The target is a DUF3791 domain-containing protein from Prevotellaceae, possibly a single domain of it: MDLTHNIIEYVNCCVGAFANRFKLTLAQSYAYLRRFKGIDFLIDCYAAEHTLSIEDVVEDIMLLCQKNGGRVGC

The starting binder is an antibody Fv: VH: QITLKESGPTLVKPTQTLTLTCSFSGFSLSNYDMGVGWIRQPPGKALEWLALISLNVSKNHTTSLKTRLTISKDTSKNQVVLTMTNMDPVDTATYYCARVSLWGGNFAASIQIWGQGTTVTVSS VL: ELVLTQPPSVSAAPGQKVTISCSGSSSRIAKLPISWYQQLPGTAPKLLIYDNNKRPSGIPDRFSGSKSGTSATLGITGLQTGDEADYYCGTFERVDYKVVFGGGTELTVL

A model of the two together, with the target as the first chain:
């Protein structure tokens, strides 16, 4: 399997779900998740995260970003 | 065959810096999903998580230990080094390094294989 | 803060069964997998159960795990004197890149 391709598609899906949950544009969601280590987290933890519901993943990246100084979901 | 072994001094004095090396075989930290963790256990007490290092992640654990711990790796030598500054008698413990699987598949999000541990005593 | 609480000790006779509980302090625990570690006297811990209920190769099926909500349980049937050990539950908090351990449970086989 092409792991890199699957991870890229997954990250895009999560960016969209995060945007929808917190009423952000896709650009805002991506910039936020990149700045506060959300993208890095999704890549690092792909194996565990992609088996979860999208709602659980959005909560994980919300919590992760908050620990790194992000304020979305506060 | 996965093995890990801790090495370093078994006796240090208060205020000194402890340096422990984890030498491992049978896996590589160049592998995206592998990590080495450090855990300690004071005599007769519970396990305490210290730090994790992997290809992309280096994290010290608690606020109380965060400023005292440094973790580093040498991927070509299959070694991880833990440094803890300003040792105190309460830091007397057995120190373990262990392989952690970070993502999916077998043993994900668990400590798969532990080293035998090295006992470090901090006293004058 | 994520805390896992275990009873300090449990005991049962050889051949019997015992359960060891692991209670989480937060609803977060429901979303994280639980692992169990066995530490025989004088030895390093070893992985006994991962992902709530899965056994690594070499672990006999008389060891079992389950999880409901924020509580997890290790079950041991057909107790043997060689099962006397400390047992720890643990969970990997993905967002902190750390393992949180329970306080440990001392199993005595009487």
């Amino acid at each position: 399997m092409d792991l890199t391709h699957n991870i890229i598609e997954y990250v895009n899906c999560c960016v969209g779900a995060f945007a929808n949950r917190f009423k952000l544009t896709l650009a805002q969601s991506y910039a936020y998740l990149r700045r506060f280590k959300g993208i890095d987290f999704l890549i690092d933890c792909y194996a565990a995260e992609h088996t979860l519901s999208i709602e659980d993943v959005v909560e994980d990246i919300m919590l992760l970003c908050q620990k790194n100084g992000g304020r979305v979901g506060c | 065959q996965i093995t890990l072994k801790e090495s370093g001094p078994t006796l240090v004095k208060p205020t000194q810096t402890l340096t422990l090396t984890c030498s491992f075989s049978g896996f590589s930290l160049s592998n995206y999903d592998m990590g080495v963790g450090w855990i300690r256990q004071p005599p007769g007490k519970a396990l305490e998580w210290l730090a994790l290092i992997s290809l992309n992640v280096s994290k010290n654990h608690t606020t109380s230990l965060k400023t005292r711990l440094t973790i580093s790796k040498d991927t070509s030598k299959n070694q991880v080094v833990l440094t803890m500054t300003n040792m105190d008698p309460v830091d007397t413990a057995t120190y373990y390094c262990a392989r952690v699987s970070l993502w999916g598949g077998n043993f994900a999000a668990s400590i798969q294989i532990w080293g035998q541990g090295t006992t470090v005593t901090v006293s004058s | 803060e994520l805390v896992l609480t275990q009873p300090p000790s449990v005991s049962a006779a050889p051949g019997q069964k015992v359960t060891i509980s692991c209670s989480g302090s937060s609803s977060r625990i429901a979303k994280l997998p639980i692992s169990w570690y066995q530490q025989l006297p004088g030895t390093a811990p070893k992985l006994l159960i991962y992902d709530n209920n899965k056994r690594p190769s070499g672990i006999p099926d008389r060891f079992s795990g389950s999880k409901s909500g924020t509580s997890a349980t290790l079950g041991i049937t057909g107790l043997q004197t060689g099962d006397e050990a400390d047992y720890y539950c643990g969970t990997f908090e993905r967002v902190d890149y750390k393992v949180v351990f329970g306080g440990g449970t001392e199993l005595t086989v009487l």

The site is mostly helical and rich in acids, including Asp40, Asp44, Glu49, Asp56 and Asp60. Among them lie nonpolar residues such as Leu3, Ile7, Phe41, Ile43 and Leu63, and the basic Lys67. At the outset, the binder's light chain supplies salt bridges and packing, while its heavy chain engages the stretch from Asp44 to Ala47.

Binder residues carry H: or L: for the heavy or light chain, target residues have no prefix, and numbering is sequential along each chain. Each mutant is made from the best design so far, called the parent. All structures and binding outcomes are predictions from a modelled interface, not measurements.

## Mutant 1

For H:Leu55→Trp, the predicted call is far better binding. The leucine, in CDR-H2, makes no lasting contact with the target, and the tryptophan only grazes Ile7. Elsewhere, H:Tyr32 gains packing against Leu3 and Tyr46, while L:Asp96 loses its packing against Lys67. So light a touch hardly explains so large a gain, though the bulky ring may help seat the heavy chain on this nonpolar patch. The mutant becomes the parent.

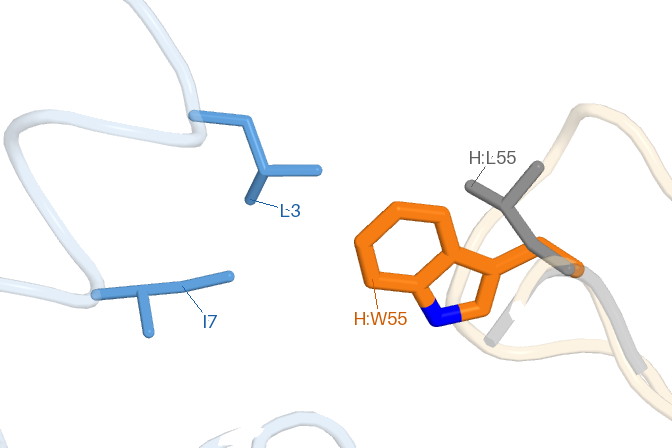
H:Leu55→Trp near Leu3 and Ile7, with the old binder laid onto the new pose, the old side chain gray, the new one orange and target residues blue. Here and below, any dashes link polar atoms that lie close in one sampled model; some don't hold up in repeat predictions, and the text doesn't count them.

## Mutant 2

Judged against the parent, H:Asn56→Arg + H:Leu102→Ile has a firmer predicted hold. The asparagine only brushes Ile43 and Asp44, whereas arginine packs against them and forms salt bridges with Asp40 and Asp44. At H:102, either side chain just reaches Ala47 and Ala48. Other gains include H:Trp55 against Ile43 and a bridge from L:Lys31 to Glu59. A long cation beside the acids is the likelier cause, although the replacements are not separated here. Both are carried forward.

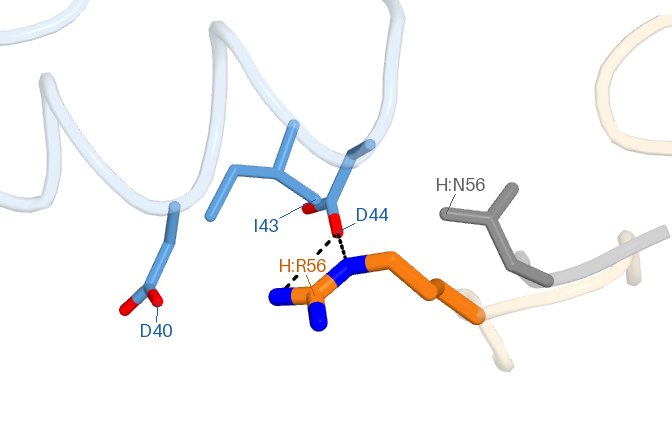
H:Asn56→Arg with the target's Asp40, Ile43 and Asp44.

## Mutant 3

Carrying L:Arg94→Gly + L:Tyr97→His, the binder is predicted to interact far more weakly than the parent. In the parent's CDR-L3, the arginine bridges Glu49 and Asp60 and lies against Phe41 and Leu52. The tyrosine rests on Phe41, Asp44 and Cys45 and hydrogen-bonds to Asp44. The mutant cannot be placed reliably, so its contacts are unknown, but glycine has no side chain to sustain the bridges. The parent stays.

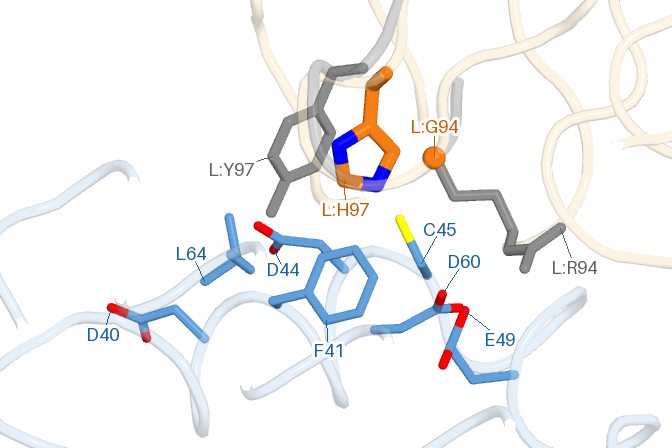
L:Arg94→Gly + L:Tyr97→His laid onto the parent's pose, with Asp40, Phe41, Asp44, Cys45, Glu49, Asp60 and Leu64.

## Mutant 4

If L:Asp96→Glu + L:Tyr97→Val is made, the binder is expected to bind worse. Glutamate keeps the salt bridge to Lys67 but not the packing. Valine merely skims Cys45, giving up the tyrosine's contacts with Phe41 and Asp44. L:Val95 also comes away from Phe41 and Lys67. Losing the phenolic ring is plausibly the greater cost, though either replacement could contribute. Neither is kept.

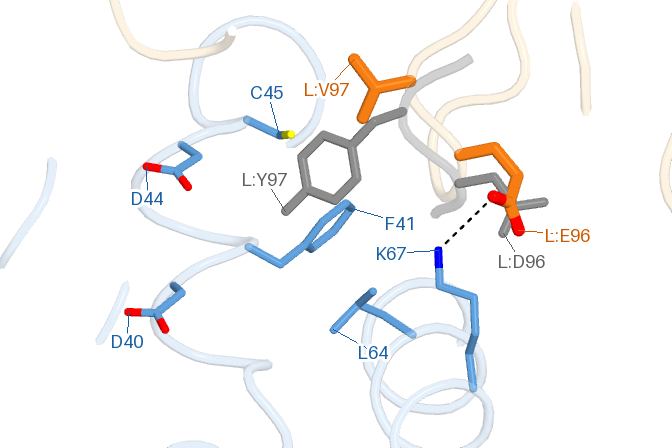
L:Asp96→Glu + L:Tyr97→Val with Asp40, Phe41, Asp44, Cys45, Leu64 and Lys67.

## Mutant 5

Introducing L:Arg28→Tyr sharply decreases the predicted affinity. This CDR-L1 arginine pairs with Asp60 and leans on Leu63, using both its charge and its long stem. With tyrosine, no dependable bound structure emerges. A neutral ring might suit the leucine, but it cannot form a salt bridge, which probably contributes to the loss. The arginine is retained.

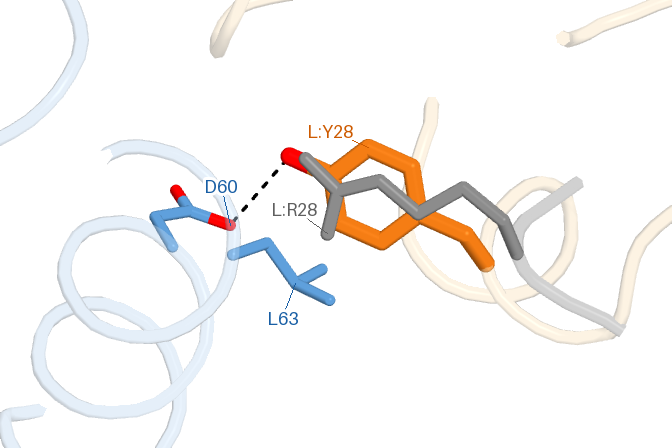
L:Arg28→Tyr beside the target's Asp60 and Leu63.

## Mutant 6

For H:Tyr32→Ile, the computed call is worse binding. The tyrosine of CDR-H1 spreads across Leu3, Tyr46 and Ala47. Isoleucine still meets Leu3 and Tyr46 but loses Ala47. Nonpolar character alone seems insufficient here, perhaps because a short, branched side chain covers less of the patch than a flat ring does. The parent is unchanged.

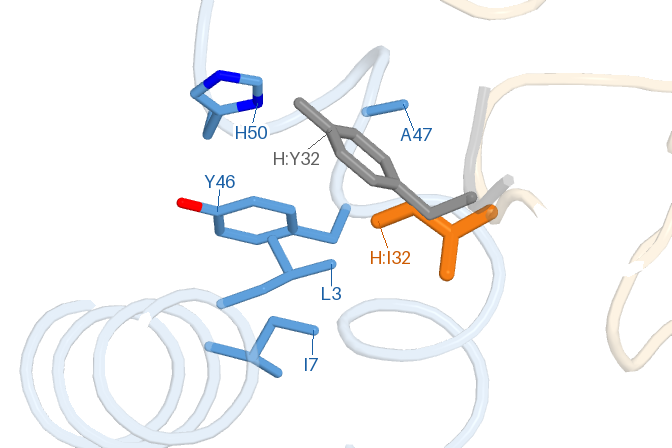
H:Tyr32→Ile among Leu3, Ile7, Tyr46, Ala47 and His50.

## Mutant 7

Compared with the parent, H:Tyr32→Ile + L:Arg28→Lys has a far looser predicted hold. The parent's contacts with Leu3, Tyr46, Ala47, Asp60 and Leu63 cannot be followed, because the mutant's placement is uncertain. The isoleucine alone costs less, so lysine appears to add to the damage despite keeping the charge. Asp60 may require arginine's reach and its broad guanidinium group. The pair is discarded.

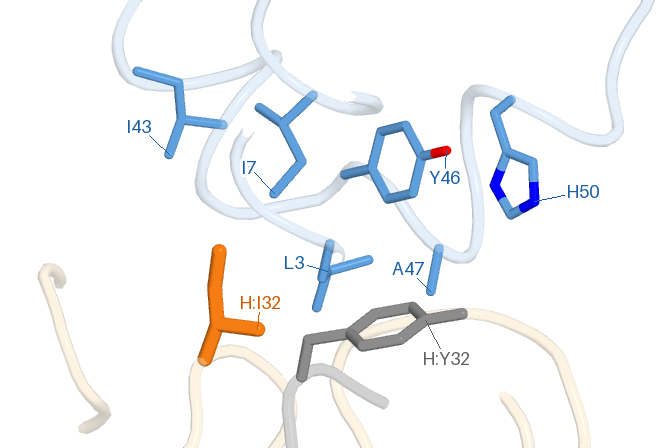
H:Tyr32→Ile with Leu3, Ile7, Ile43, Tyr46, Ala47 and His50.

## Mutant 8

With L:Arg28→Asn, the modelled interaction is far weaker than the parent's. No trustworthy pose is found, but asparagine is neutral and probably too short to serve Asp60 and Leu63 as arginine does. Taken with tyrosine and lysine, it suggests that this position depends on charge and shape together. The parent stands.

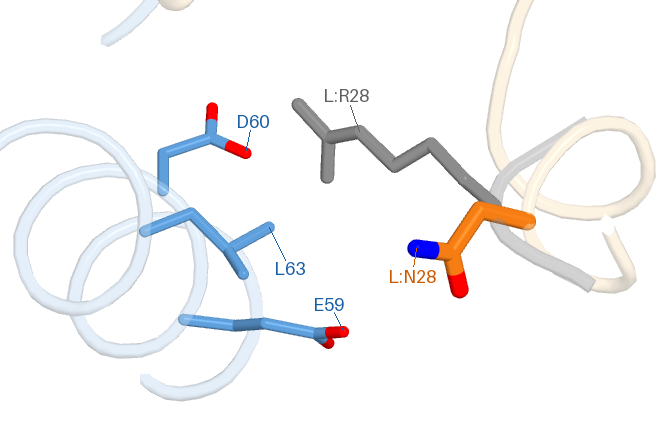
L:Arg28→Asn laid onto the parent's pose, near Glu59, Asp60 and Leu63.

## Mutant 9

If L:Tyr97→His is made alone, the binder is expected to bind worse. Histidine preserves the packing with Phe41 and Cys45 but loses both the packing and the hydrogen bond with Asp44, presumably because the smaller ring falls short. The decline is milder than in mutant 3, which implies that removing L:Arg94 carries a cost of its own there. The tyrosine remains.

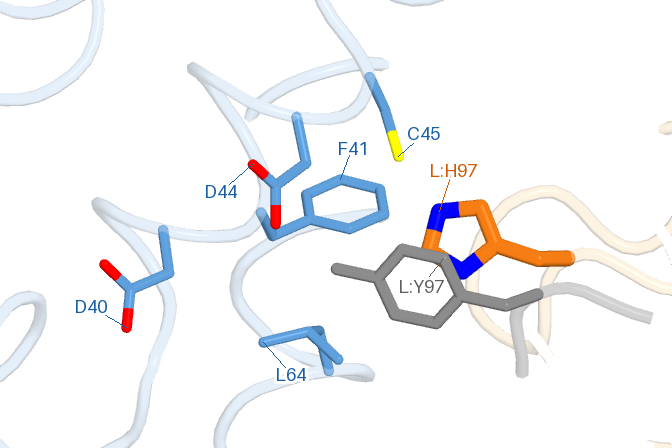
L:Tyr97→His with Asp40, Phe41, Asp44, Cys45 and Leu64.

## Mutant 10

Introducing H:Arg56→Asp greatly lowers the computed affinity. The bridges to Asp40 and Asp44 disappear, and the new carboxylate sits close to that of Asp44. Its neighbours also let go, H:Trp55 of Ile43 and H:Val57 of Asp44. Attraction has apparently turned into repulsion that unsettles the adjoining loop. The replacement is dropped.

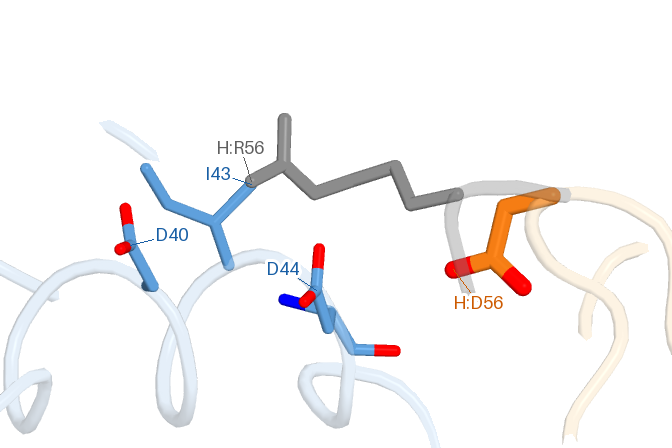
H:Arg56→Asp with Asp40, Ile43 and Asp44.

## Mutant 11

For H:Lys59→Gln + H:Ile102→Leu, the predicted call is better binding. Neither lysine nor glutamine at H:59 touches the target consistently. At H:102, the restored leucine forms a backbone-to-backbone hydrogen bond with Ala48, where isoleucine makes only glancing contact. That bond may help, but leucine lacks it before mutant 2, so the contacts do not settle which replacement matters. This mutant becomes the parent.

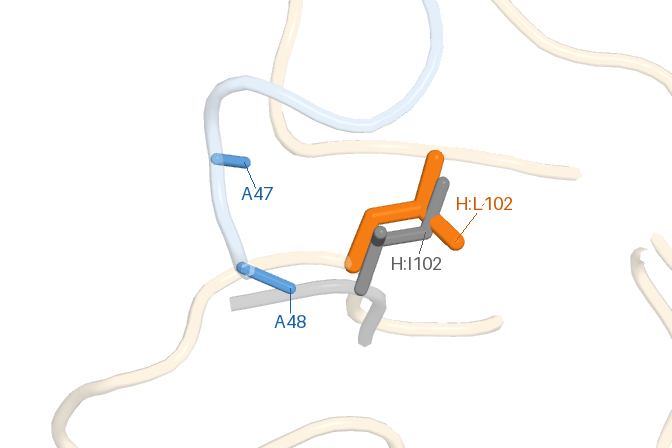
H:Ile102→Leu beside Ala47 and Ala48.

## Mutant 12

Judged against the new parent, H:Gly104→Leu has a predicted hold that is about as firm. The glycine, in CDR-H3, shares a main-chain hydrogen bond with Ala47. Leucine gives this up and instead nestles against Ala48 and Leu52. The added nonpolar contact seems roughly to repay the lost bond, and the parent keeps its glycine.

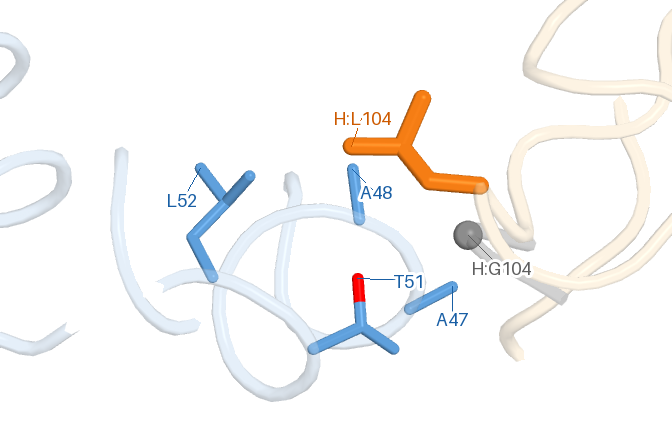
H:Gly104→Leu with Ala47, Ala48, Thr51 and Leu52.

## Mutant 13

Carrying L:Tyr97→Trp, the binder forms a weaker predicted interaction. Tryptophan lies against Asp44 and Cys45 but loses Phe41 and the hydrogen bond to Asp44. H:Trp55 also loses its hydrogen bond to the Asp44 backbone. Valine, histidine and tryptophan all lack the tyrosine's bond, which suggests that a well-placed hydroxyl matters more than bulk. The mutant is set aside.

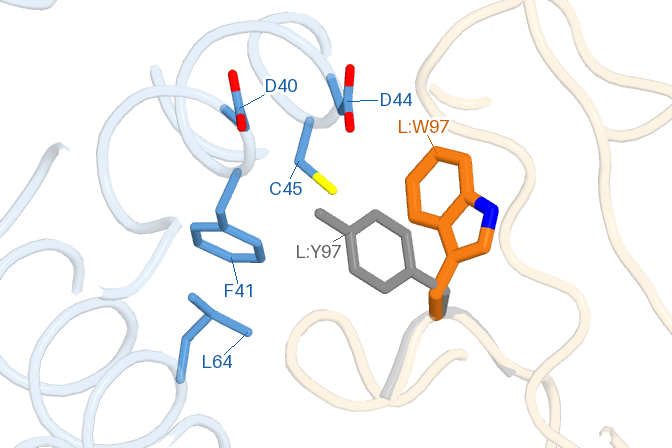
L:Tyr97→Trp with Asp40, Phe41, Asp44, Cys45 and Leu64.

## Mutant 14

If H:Arg56→Glu is made, binding is expected to be far worse. The mutant yields no reliable complex to inspect. Glutamate is longer than aspartate, but it would likewise bring negative charge to the spot where arginine bridges Asp40 and Asp44, so lost attraction and added repulsion are the likely causes. The parent is retained.

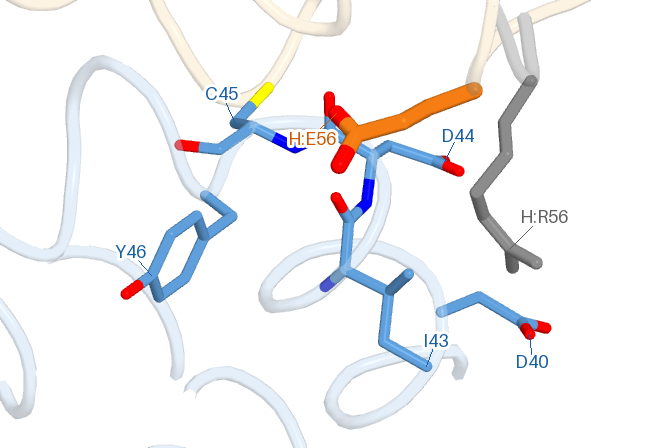
H:Arg56→Glu laid onto the parent's pose, with Asp40, Ile43, Asp44, Cys45 and Tyr46.

## Mutant 15

Introducing H:Arg56→Ser + H:Gly104→Leu steeply reduces the predicted affinity. The bound arrangement is too uncertain to give contacts. Since the leucine alone makes little difference, the loss probably comes from serine, which cannot reproduce the salt bridges to Asp40 and Asp44. Simply avoiding a negative charge at H:56 appears not to be enough. Neither replacement goes forward.

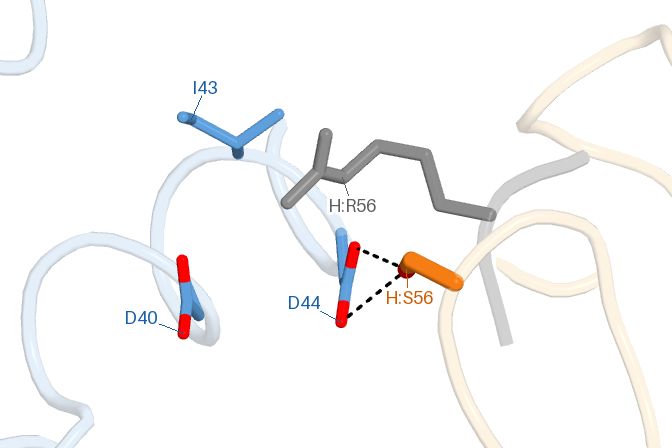
H:Arg56→Ser with Asp40, Ile43 and Asp44.

## Mutant 16

For L:Arg94→Trp + L:Asp96→Leu, the computed call is far worse binding. In the parent, the arginine pairs with Glu49 and Asp60, and the aspartate with Lys67. The mutant has no credible docked position. Hydrophobic bulk seems a poor substitute for these matched charges, although each replacement's share is unknown. The parent stays.

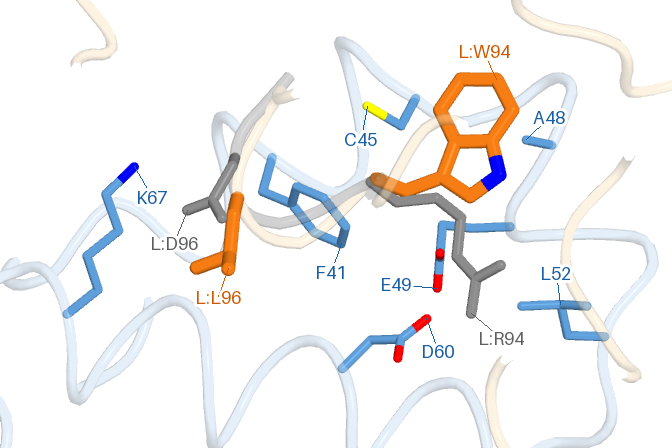
L:Arg94→Trp + L:Asp96→Leu with Phe41, Cys45, Ala48, Glu49, Leu52, Asp60 and Lys67.

## Mutant 17

Against the parent, H:Arg56→Asn + H:Gly104→Ser has a far looser modelled hold. Asparagine hydrogen-bonds to the Asp44 backbone but forms no salt bridge, and serine loses the glycine's bond to Ala47. H:Trp55 leaves Ile7 and Ile43, and H:Tyr32 leaves Tyr46. New contacts, such as L:Arg28 with Glu59, do not appear to compensate. The missing arginine is the likelier cause, though serine is untested alone. The pair is not kept.

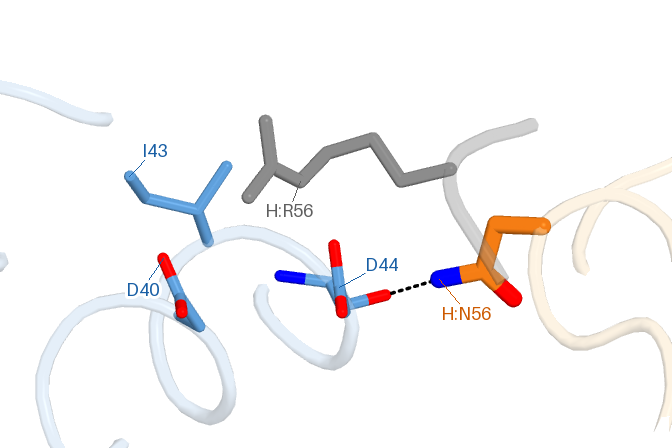
H:Arg56→Asn with Asp40, Ile43 and Asp44.

## The resulting design

The best design overall is mutant 11, which is predicted to bind far better than the start. Its net change is H:Leu55→Trp + H:Asn56→Arg + H:Lys59→Gln, and its interface is modelled with confidence.

Its sequence is: VH: QITLKESGPTLVKPTQTLTLTCSFSGFSLSNYDMGVGWIRQPPGKALEWLALISWRVSQNHTTSLKTRLTISKDTSKNQVVLTMTNMDPVDTATYYCARVSLWGGNFAASIQIWGQGTTVTVSS VL: ELVLTQPPSVSAAPGQKVTISCSGSSSRIAKLPISWYQQLPGTAPKLLIYDNNKRPSGIPDRFSGSKSGTSATLGITGLQTGDEADYYCGTFERVDYKVVFGGGTELTVL

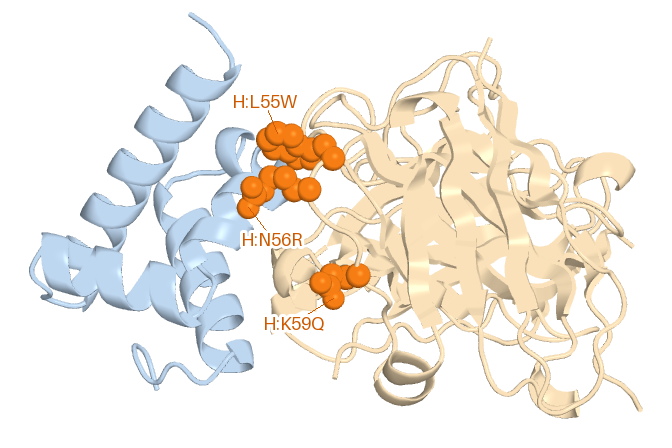
The whole final complex, with the target pale blue, the binder pale orange and side chains that differ from the start as orange spheres.

The predictions favor arginines facing this target's acids: H:Arg56 at Asp40 and Asp44, L:Arg28 at Asp60 and, on the evidence of paired replacements, L:Arg94 at Glu49 and Asp60. L:Lys31 and L:Asp96 add bridges to Asp56 and Lys67, and L:Val95 packs around Phe41 and Leu64, though none of these is tested alone.

They also favor particular aromatics: tryptophan at H:55 beside Ile7 and Ile43, tyrosine at H:32 across Leu3, Tyr46 and Ala47, and tyrosine at L:97, where packing combines with a hydrogen bond to Asp44. H:104 accepts glycine or leucine. The changes to avoid, by these predictions, are acidic or short neutral residues at H:56, loss of the light-chain arginines, and seemingly conservative exchanges such as lysine at L:28 or histidine or tryptophan at L:97.